The target is a zinc-binding protein from the TACK group of archaea, or possibly one domain of it.

Target sequence: MKVKPKIGVVSCSGECCSLGTVSRVATRMVLEDLAFGETVTICLPLFLAGDSGERMFAEKFPTVAVDGCHKLCAKKAIEKYSGETAASVDVEELLDSWGEKPPASRRELNINDQAQSYRVAREIAREIEAVKEALDG

Starting binder: GRRRESLSPEERRNLEIVEFFLYLVFSRARRILRAIAESGEASASDLKRLREVLEIMERFDFTDDPVDQRHYRRLRARIREVLERERR

Computed backbone of the complex, before any changes:
């Protein structure tokens, strides 16, 4: 039996829109609570600067990319410079499937926006469990 | 927990808000536990808060989501461990 690697979780930086905020908030809930101790995230500035160790992120950790919108910037960045992602979460697609609108503000999340972000976090955690199951397989 | 598919839109929104508030309560408990582990000390107010959280966790079955259930079981076990240690 082999020791299982931690699961990488990388959100888009998404400062330009509220969907990006949801992706970051939800990912933080996963890293700090829902999958605490089982997950790790990237240092994006170090990764972009070309650090060889950080560029190995998706080779070392099966990685879930969490993107705010259909542009899939986190997924594309990881796959361009590191390796294939094990899963991809598109927050815009999730909200569409639930019939929910994104937050009105990228900076001021009301209680409904925060509950929405937690719902997204549970979906990320569910993807993490699926990735872990596939490794056991 | 109730099946989400049978809830009205208003009932679903209310459930999601309640689940988020419980998450906030549990997140605060986790921060207290980390501070106790780092300092080795637990204040009376910290212990009172942990007892309140444990009481909430033991009275209600809040979710049938397996991710939430695993999270809650781990937190509950840690709270009980700290409270038992401090009673001795």
């Amino acid at each position: 039996m082999k020791v299982k690697p931690k699961i990488g979780v990388v959100s888009c930086s998404g400062e330009c829109c509220s969907l990006g905020t949801v992706s970051r908030v939800a990912t933080r809930m996963v890293l700090e609570d829902l999958a605490f101790g089982e997950t790790v995230t990237i240092c994006l500035p170090l990764f972009l600067a070309g650090d060889s160790g950080e560029r190995m992120f998706a080779e070392k950790f099966p990685t879930v990319a969490v993107d705010g919108c259909h542009k899939l910037c986190a997924k594309k960045a990881i796959e361009k410079y590191s390796g294939e992602t094990a899963a991809s979460v598109d927050v815009e697609e999730l909200l569409d499937s639930w019939g929910e609108k994104p937050p009105a503000s990228r900076r001021e999340l009301n209680i409904n926006d925060q509950a929405q972000s937690y719902r997204v976090a549970r979906e990320i955690a569910r993807e993490i469990e699926a990735v872990k199951e596939a490794l056991d397989g | 927990g109730r099946r989400r598919e049978s809830l009205s839109p208003e009932e679903r929104r209310n459930l999601e808000i309640v689940e988020f508030f419980l998450y906030l309560v549990f997140s605060r408990a986790r921060r207290i536990l980390r501070a106790i582990a780092e300092s080795g000390e637990a204040s009376a107010s910290d212990l009172k808060r942990l007892r309140e959280v444990l009481e909430i966790m033991e009275r209600f079955d809040f979710t049938d989501d397996p991710v939430d259930q695993r999270h809650y079981r781990r937190l509950r076990a840690r709270i009980r461990e700290v409270l038992e240690r401090e009673r001795r």

All structures and outcomes here are computed, and none is measured in an assay.

Following Ile17Val in the binder's first helix, the complex shows essentially unchanged predicted binding. Isoleucine only grazes the target's Ile111, Asn112 and Ala115, and valine does the same, so the missing methyl group probably contributes little. The starting design stays.

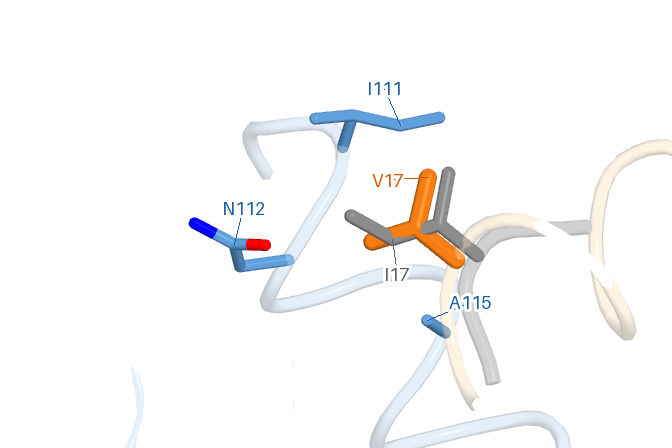
Ile17Val beside the target's Ile111, Asn112 and Ala115, with the old side chain in gray, the new one in orange and target residues in blue. These views use one predicted model apiece and draw its polar contacts as dashes; the text goes by what most predictions agree on, which may be fewer bonds.

Should Glu19Asp and Phe20Arg be made in helix 1, recognition of the target is predicted to deteriorate sharply. Before mutation, Glu19 forms a salt bridge with the target's Arg122, and Phe20 rests against its Ile111, Gln114, Ala115 and Tyr118. The mutant cannot be placed reliably and is dropped. A charge on that largely nonpolar patch is a plausible cause, though the two mutations are not separated.

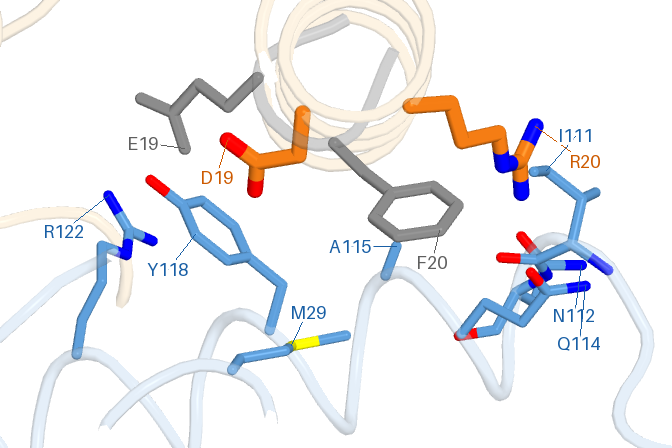
Phe20Arg and Glu19Asp laid onto the earlier pose, near the target's Ile111, Ala115, Tyr118 and Arg122.

One would expect the Ser27Asp and Arg70Lys mutant to bind far more weakly than the best design so far. Ser27, in helix 1, lies just within reach of the target's Asp33, while Arg70, in helix 3, pairs with its Glu129. No dependable binding arrangement emerges for the mutant, which is discarded. Lysine keeps the positive charge, so repulsion between the new aspartate and the target's Asp33 is the likelier suspect.

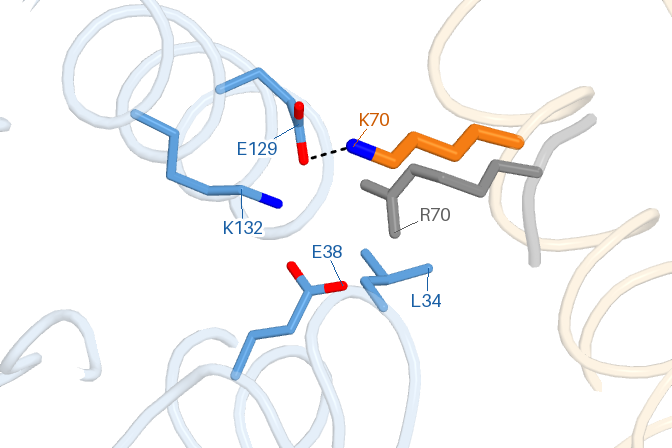
Arg70Lys with the target's Leu34, Glu38, Glu129 and Lys132.

With Tyr23Phe and Thr63Ser, predicted binding improves greatly. In helix 1, Tyr23 lies against the target's Met29, Asp33 and Tyr118 and hydrogen bonds to Asp33. Phenylalanine gives up that bond, keeps those neighbors and also reaches the target's Leu34, suggesting that the site suits a wholly nonpolar ring. In the loop, Ser63 brushes the target's Arg122, where threonine has no lasting contact. The credit cannot be divided, and both mutations are carried forward.

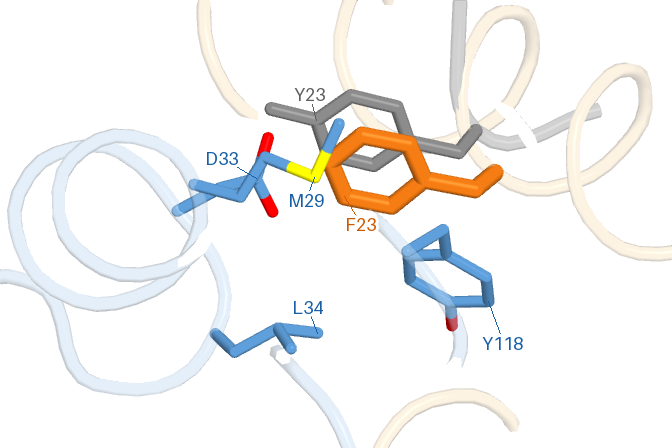
Tyr23Phe among the target's Met29, Asp33, Leu34 and Tyr118.

Under Val67Ala and Arg74His, both in helix 3, predicted binding is much worse. Val67 nestles against the target's Arg122, Ala125 and Arg126, and Arg74 just reaches its Glu38. Neither shorter replacement keeps a steady contact. The binder's Asp65 also lets go of the target's Arg122, and Asp68 loses its hydrogen bond to the target's Tyr118, so the valine may help seat this whole stretch. The mutant is set aside.

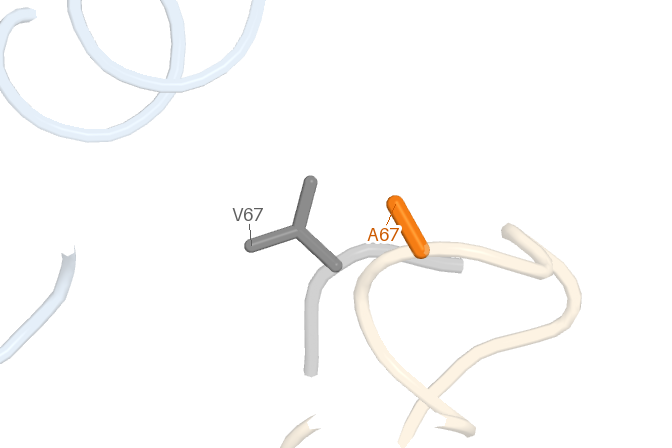
Val67Ala, with the old binder laid onto the new pose and no target residue close enough to be drawn.

For Phe23Ala and Arg30Glu in helix 1, predicted binding is far lower. Alanine retains only the target's Tyr118 from the ring's contacts. Glutamate replaces a salt bridge to the target's Asp33 with an acid at the edge of its Glu32 and Asp33. The binder shifts, and its Arg31 takes up the bridge. Lost packing and like charges could both contribute, and neither mutation is kept.

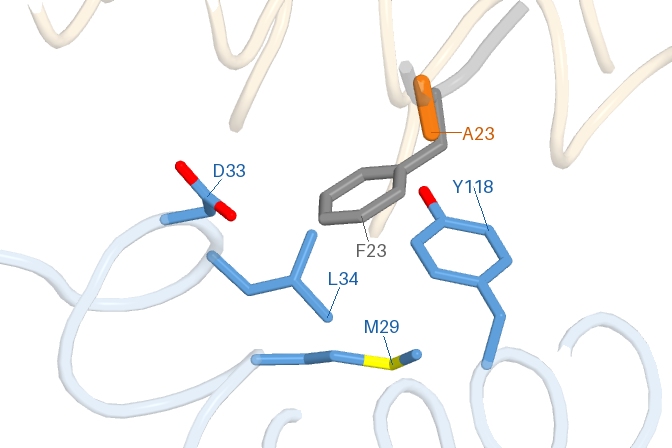
Phe23Ala with the target's Met29, Asp33, Leu34 and Tyr118.

Following Arg34Val and Asp68Met, the complex shows impaired binding in the prediction. Arg34, in helix 1, hydrogen bonds to the backbone of the target's Glu32 and leans on its Phe36; valine does neither. In helix 3, Met68 touches the target's Leu34 and Arg122 but cannot reproduce aspartate's hydrogen bond to Tyr118 or its salt bridge to Arg122. New contacts elsewhere apparently fail to compensate, and the mutant is dropped.

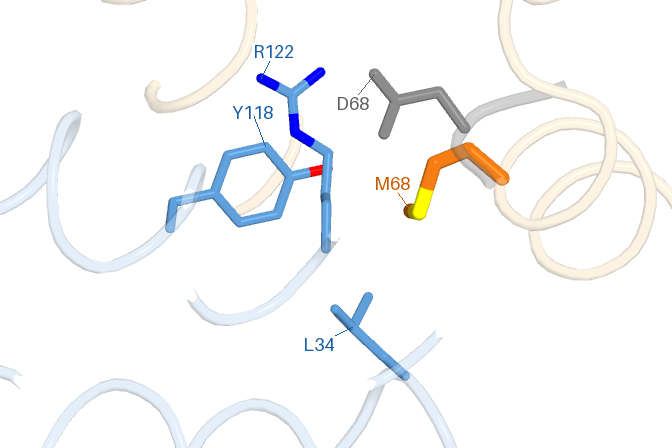
Asp68Met with the target's Leu34, Tyr118 and Arg122.

Should Phe20Thr and Phe23Arg be made, recognition is expected to deteriorate severely. These two binder rings flank the target's Tyr118, covering its surface from Ile111 to Met29 and Leu34. With one small and polar and the other charged, the mutant has no trustworthy pose, probably because much of the hydrophobic contact is gone. Both phenylalanines stay.

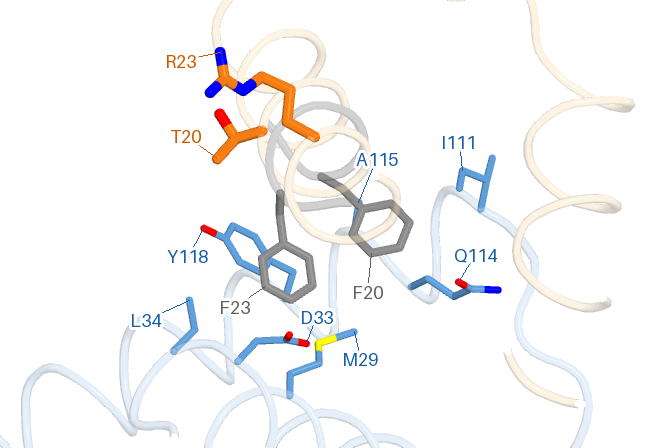
Phe20Thr and Phe23Arg with the target's Met29, Leu34, Ile111, Ala115 and Tyr118.

One would expect the Phe20Lys and Arg74His mutant to bind much more weakly than the best design so far. Its position on the target is uncertain, and it is not retained. Arg74 has only a glancing contact with the target's Glu38 to lose, whereas lysine brings a charge to the patch around the target's Ile111 and Ala115, so position 20 seems the larger problem.

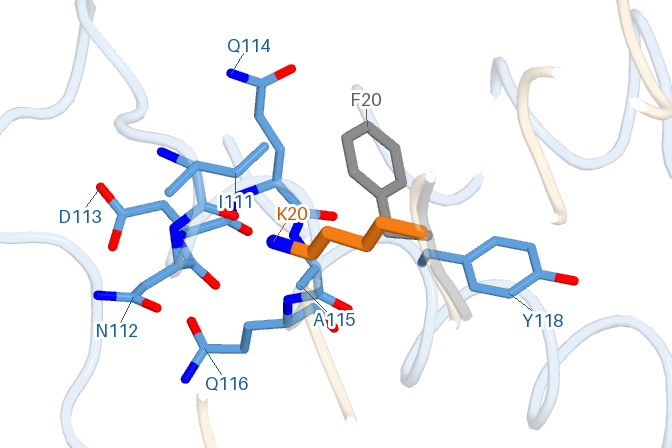
Phe20Lys laid onto the earlier pose, near the target's Ile111, Gln114, Ala115 and Tyr118.

With Asp68Glu alone, predicted binding weakens. Glutamate preserves the salt bridge to the target's Arg122 but loses the hydrogen bond to its Tyr118, and the binder's Asp65 parts from Arg122. The charge is the same, so the extra methylene presumably spoils the geometry that lets one carboxylate serve two partners. Aspartate stays.

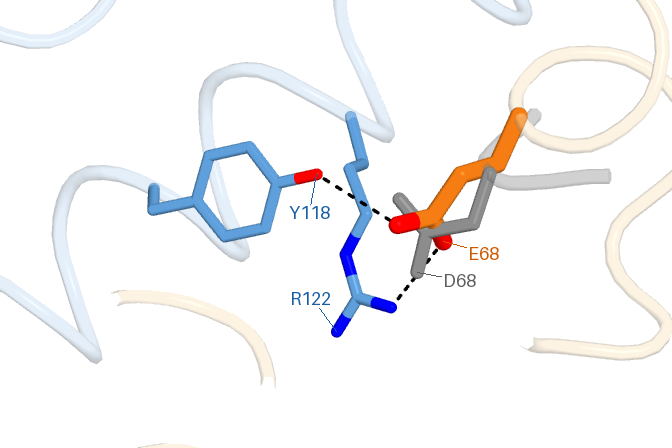
Asp68Glu with the target's Tyr118 and Arg122.

Under Glu19Asp and Phe21Ile in helix 1, predicted binding is about the same. Asp19 still pairs with the target's Arg122 and now touches its Tyr118, while Ile21 only skims the target's Ile111, against which the ring had rested. The pair is not adopted, but this tolerance of Asp19 points to Phe20Arg as the cause of the earlier loss.

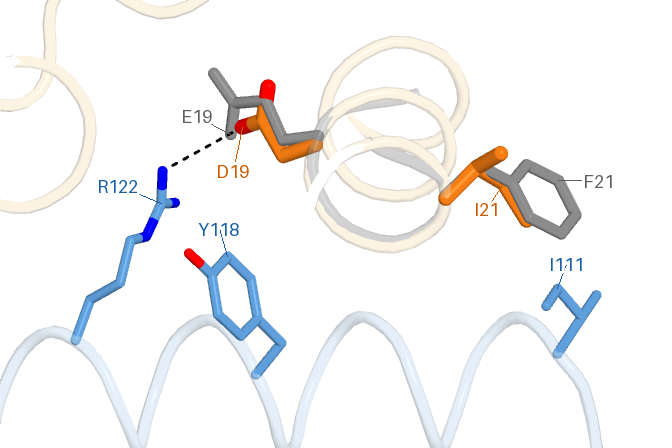
Glu19Asp and Phe21Ile with the target's Ile111, Tyr118 and Arg122.

For Glu16Asp and His71Tyr, predicted binding is higher. In helix 1, Asp16 loses glutamate's salt bridge to the target's Arg119 and remains near its like-charged Glu100, which offers no obvious gain. In helix 3, histidine touches the target's Leu34 and bonds to its backbone, whereas tyrosine spreads across the target's Asp33, Leu34 and Phe36 and hydrogen bonds to Asp33. The binder's Arg30 moves from Asp33 to Phe36, and its Arg34 and Arg70 gain salt bridges to the target's Glu32 and Glu38. The larger ring may be responsible, but it is not tested alone. Both mutations are carried forward.

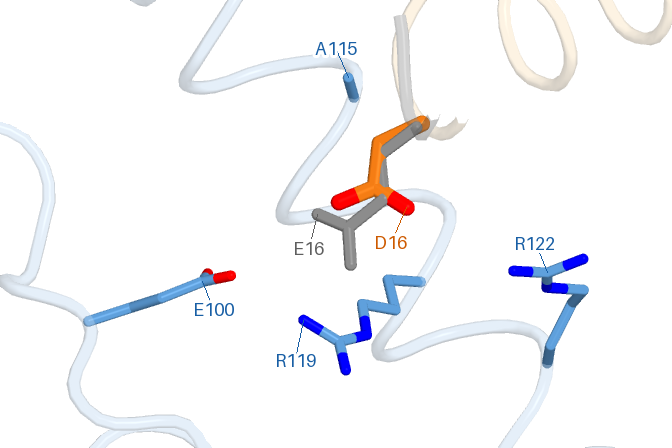
Glu16Asp with the target's Glu100, Ala115, Arg119 and Arg122.

Following Arg4Met and Phe20Ile, the complex shows little change in modelled binding. Methionine removes a positive charge from the binder's opening loop, near the target's Arg119 and Arg122, and makes no steady contact. Ile20 still covers the target's Ile111, Gln114 and Ala115, though not Tyr118. A bulky aliphatic group thus seems adequate here, unless reduced repulsion masks a cost. The best design so far stands.

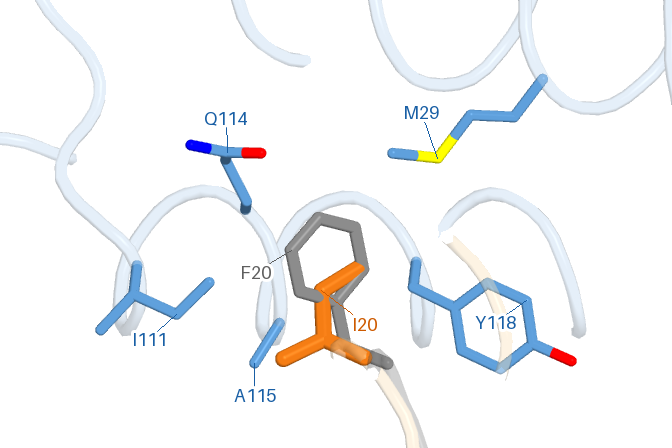
Phe20Ile with the target's Ile111, Gln114, Ala115 and Tyr118.

Should Asp16Trp and Arg74Glu be made, recognition is predicted to deteriorate. Tryptophan removes an acid near the target's Glu100 and lies along its Tyr118, Arg119 and Arg122. Arg74, however, by now forms a salt bridge with the target's Glu38 and hydrogen bonds to the backbone of its Phe36. Glutamate loses both and faces Glu38 with the same charge, which may outweigh any added packing. Neither mutation is kept.

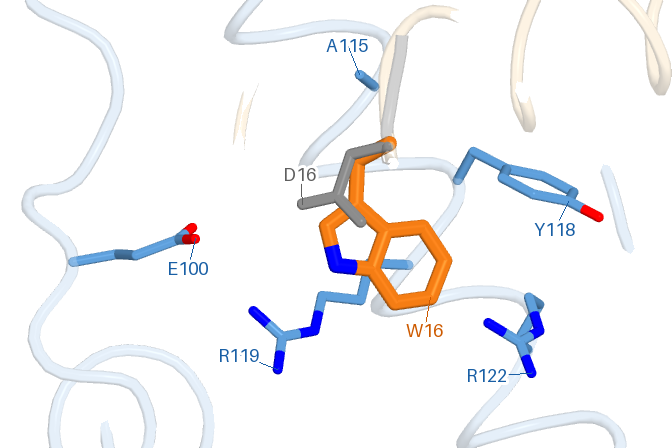
Asp16Trp with the target's Glu100, Tyr118, Arg119 and Arg122.

One would expect the Glu19Trp and Phe20Asn mutant to bind far less tightly than the best design so far. Trp19 trades the salt bridge with the target's Arg122 for packing and a hydrogen bond with its Tyr118. Asn20 reaches only the target's Gln114 and Ala115, and the binder's Phe21 also leaves the target's Ile111. A small amide seems a poor cover for this patch, although the lost bridge may matter too. The mutant is discarded.

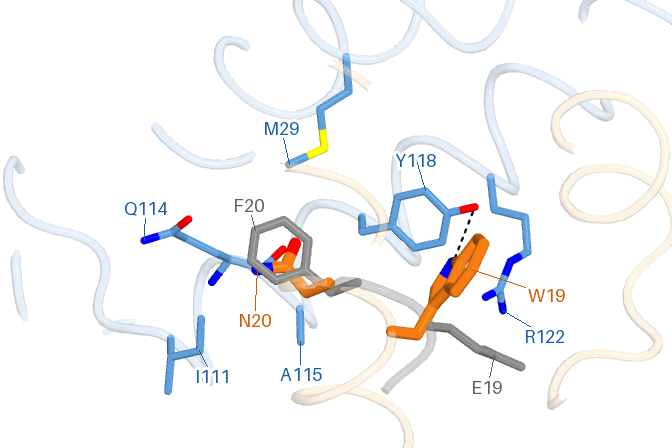
Phe20Asn and Glu19Trp with the target's Ile111, Gln114, Ala115, Tyr118 and Arg122.

With Arg34Lys and Tyr71Lys, predicted binding weakens greatly. Lys34 loses the salt bridge to the target's Glu32 and only brushes its Phe36. Lys71 bonds to the backbone of the target's Leu34 but gives up the ring's broad contact with Asp33, Leu34 and Phe36. Positive charge alone does not appear to satisfy this acidic region, and the mutant is dropped.

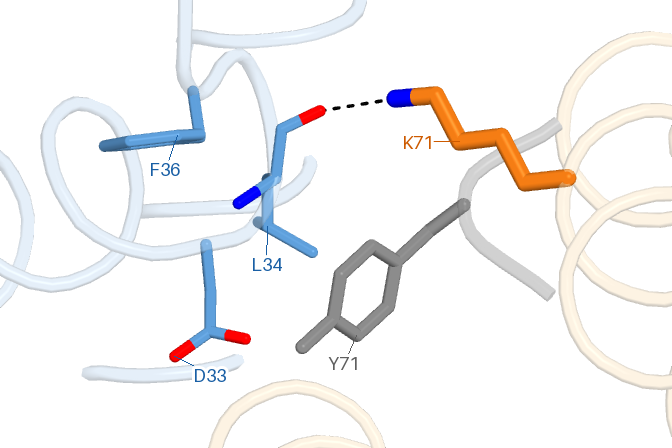
Tyr71Lys with the target's Asp33, Leu34 and Phe36.

Under Arg30Gly, predicted binding is better. Arg30 lies against the target's Phe36, and glycine makes no lasting contact. The binder's Arg34 takes over at Phe36 and exchanges its salt bridge with the target's Glu32 for a hydrogen bond to that residue's backbone. Removing the side chain may relieve crowding between the arginines, though the contacts do not fully explain the gain. The mutation is carried forward.

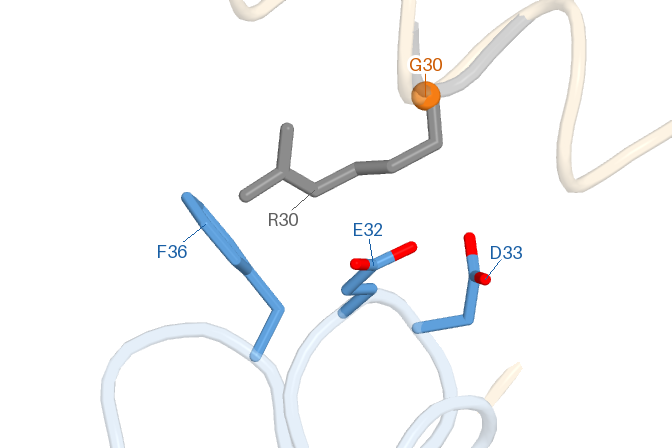
Arg30Gly with the target's Glu32, Asp33 and Phe36.

For Phe20Asn and Ser27Tyr, predicted binding is much lower. Asn20 abandons the ring's packing for a hydrogen bond to the target's Asn112. Ser27 by now hydrogen bonds to the target's Asp33; tyrosine instead bonds to its Glu32 and presses against its Met29, Asp33 and Tyr118. The binder shifts, and its Phe21 leaves the target's Ile111. The result fits the other polar replacements at position 20, though the bulk of Tyr27 could contribute. Neither mutation is retained.

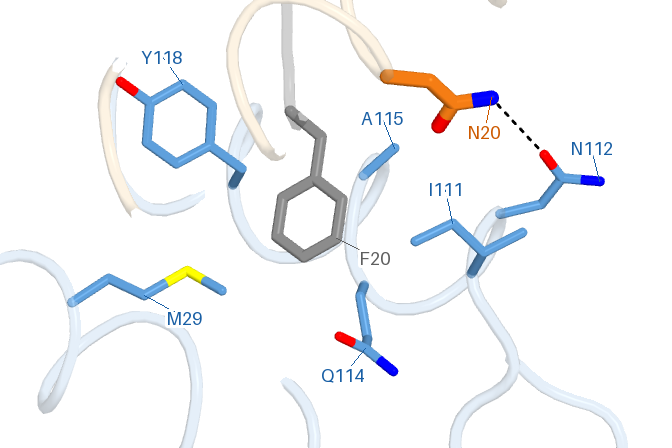
Phe20Asn with the target's Ile111, Asn112, Gln114, Ala115 and Tyr118.

Following Asp68Met and Arg70Tyr, the complex shows severely impaired predicted binding. Met68 only grazes the target's Tyr118, losing both the hydrogen bond to it and the salt bridge to Arg122. Tyr70 touches and hydrogen bonds to the target's Glu38 but cannot replace arginine's bridges to Glu38 and Glu129. Losing both charged anchors from helix 3 probably explains the drop, and the mutant is set aside.

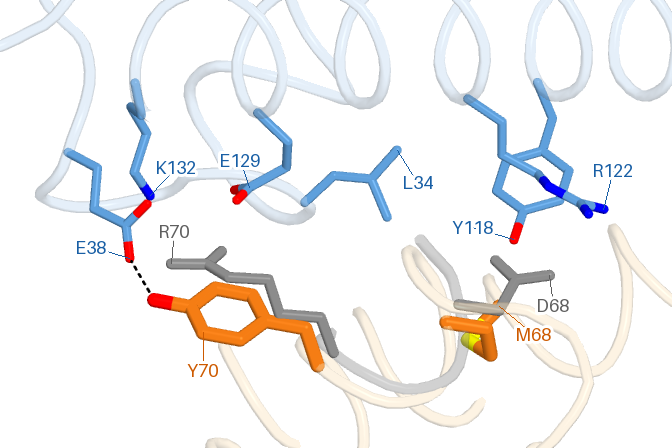
Arg70Tyr and Asp68Met with the target's Glu38, Tyr118, Arg122 and Glu129.

The best design overall carries Glu16Asp, Tyr23Phe, Arg30Gly, Thr63Ser and His71Tyr. It has a confidently modelled interface and is predicted to bind far better than the starting design.

Final binder: GRRRESLSPEERRNLDIVEFFLFLVFSRAGRILRAIAESGEASASDLKRLREVLEIMERFDFSDDPVDQRYYRRLRARIREVLERERR

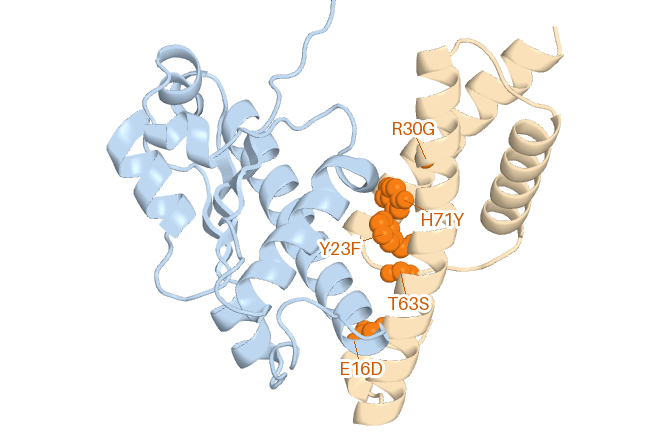
The final complex, with the target in pale blue, the binder in pale orange and side chains that differ from the start as orange spheres.

Against this target, the predictions favor two large nonpolar side chains on the binder's first helix: phenylalanine, or possibly isoleucine, at position 20 over the target's Ile111 and Ala115, and phenylalanine at 23 by the target's Met29 and Tyr118. On helix 3 they favor aspartate at 68, the right length to engage the target's Tyr118 and Arg122 together. Mutants with paired changes also support valine at 67 beside the target's Ala125 and tyrosine at 71 over its Asp33 and Leu34.

Around this core, the favored design sets acids at binder positions 16, 19 and 65 against the target's Arg119, Arg122 and Arg126, and arginines at 34, 70 and 74 against its Glu32, Glu38 and Glu129. Position 30 does better with glycine than arginine, while 17 and 21 tolerate smaller hydrophobic residues. The predictions argue against charged or small polar residues at 20, alanine or arginine at 23, replacing Asp68, and acids at 27, 30 or 74, where they would face the target's own.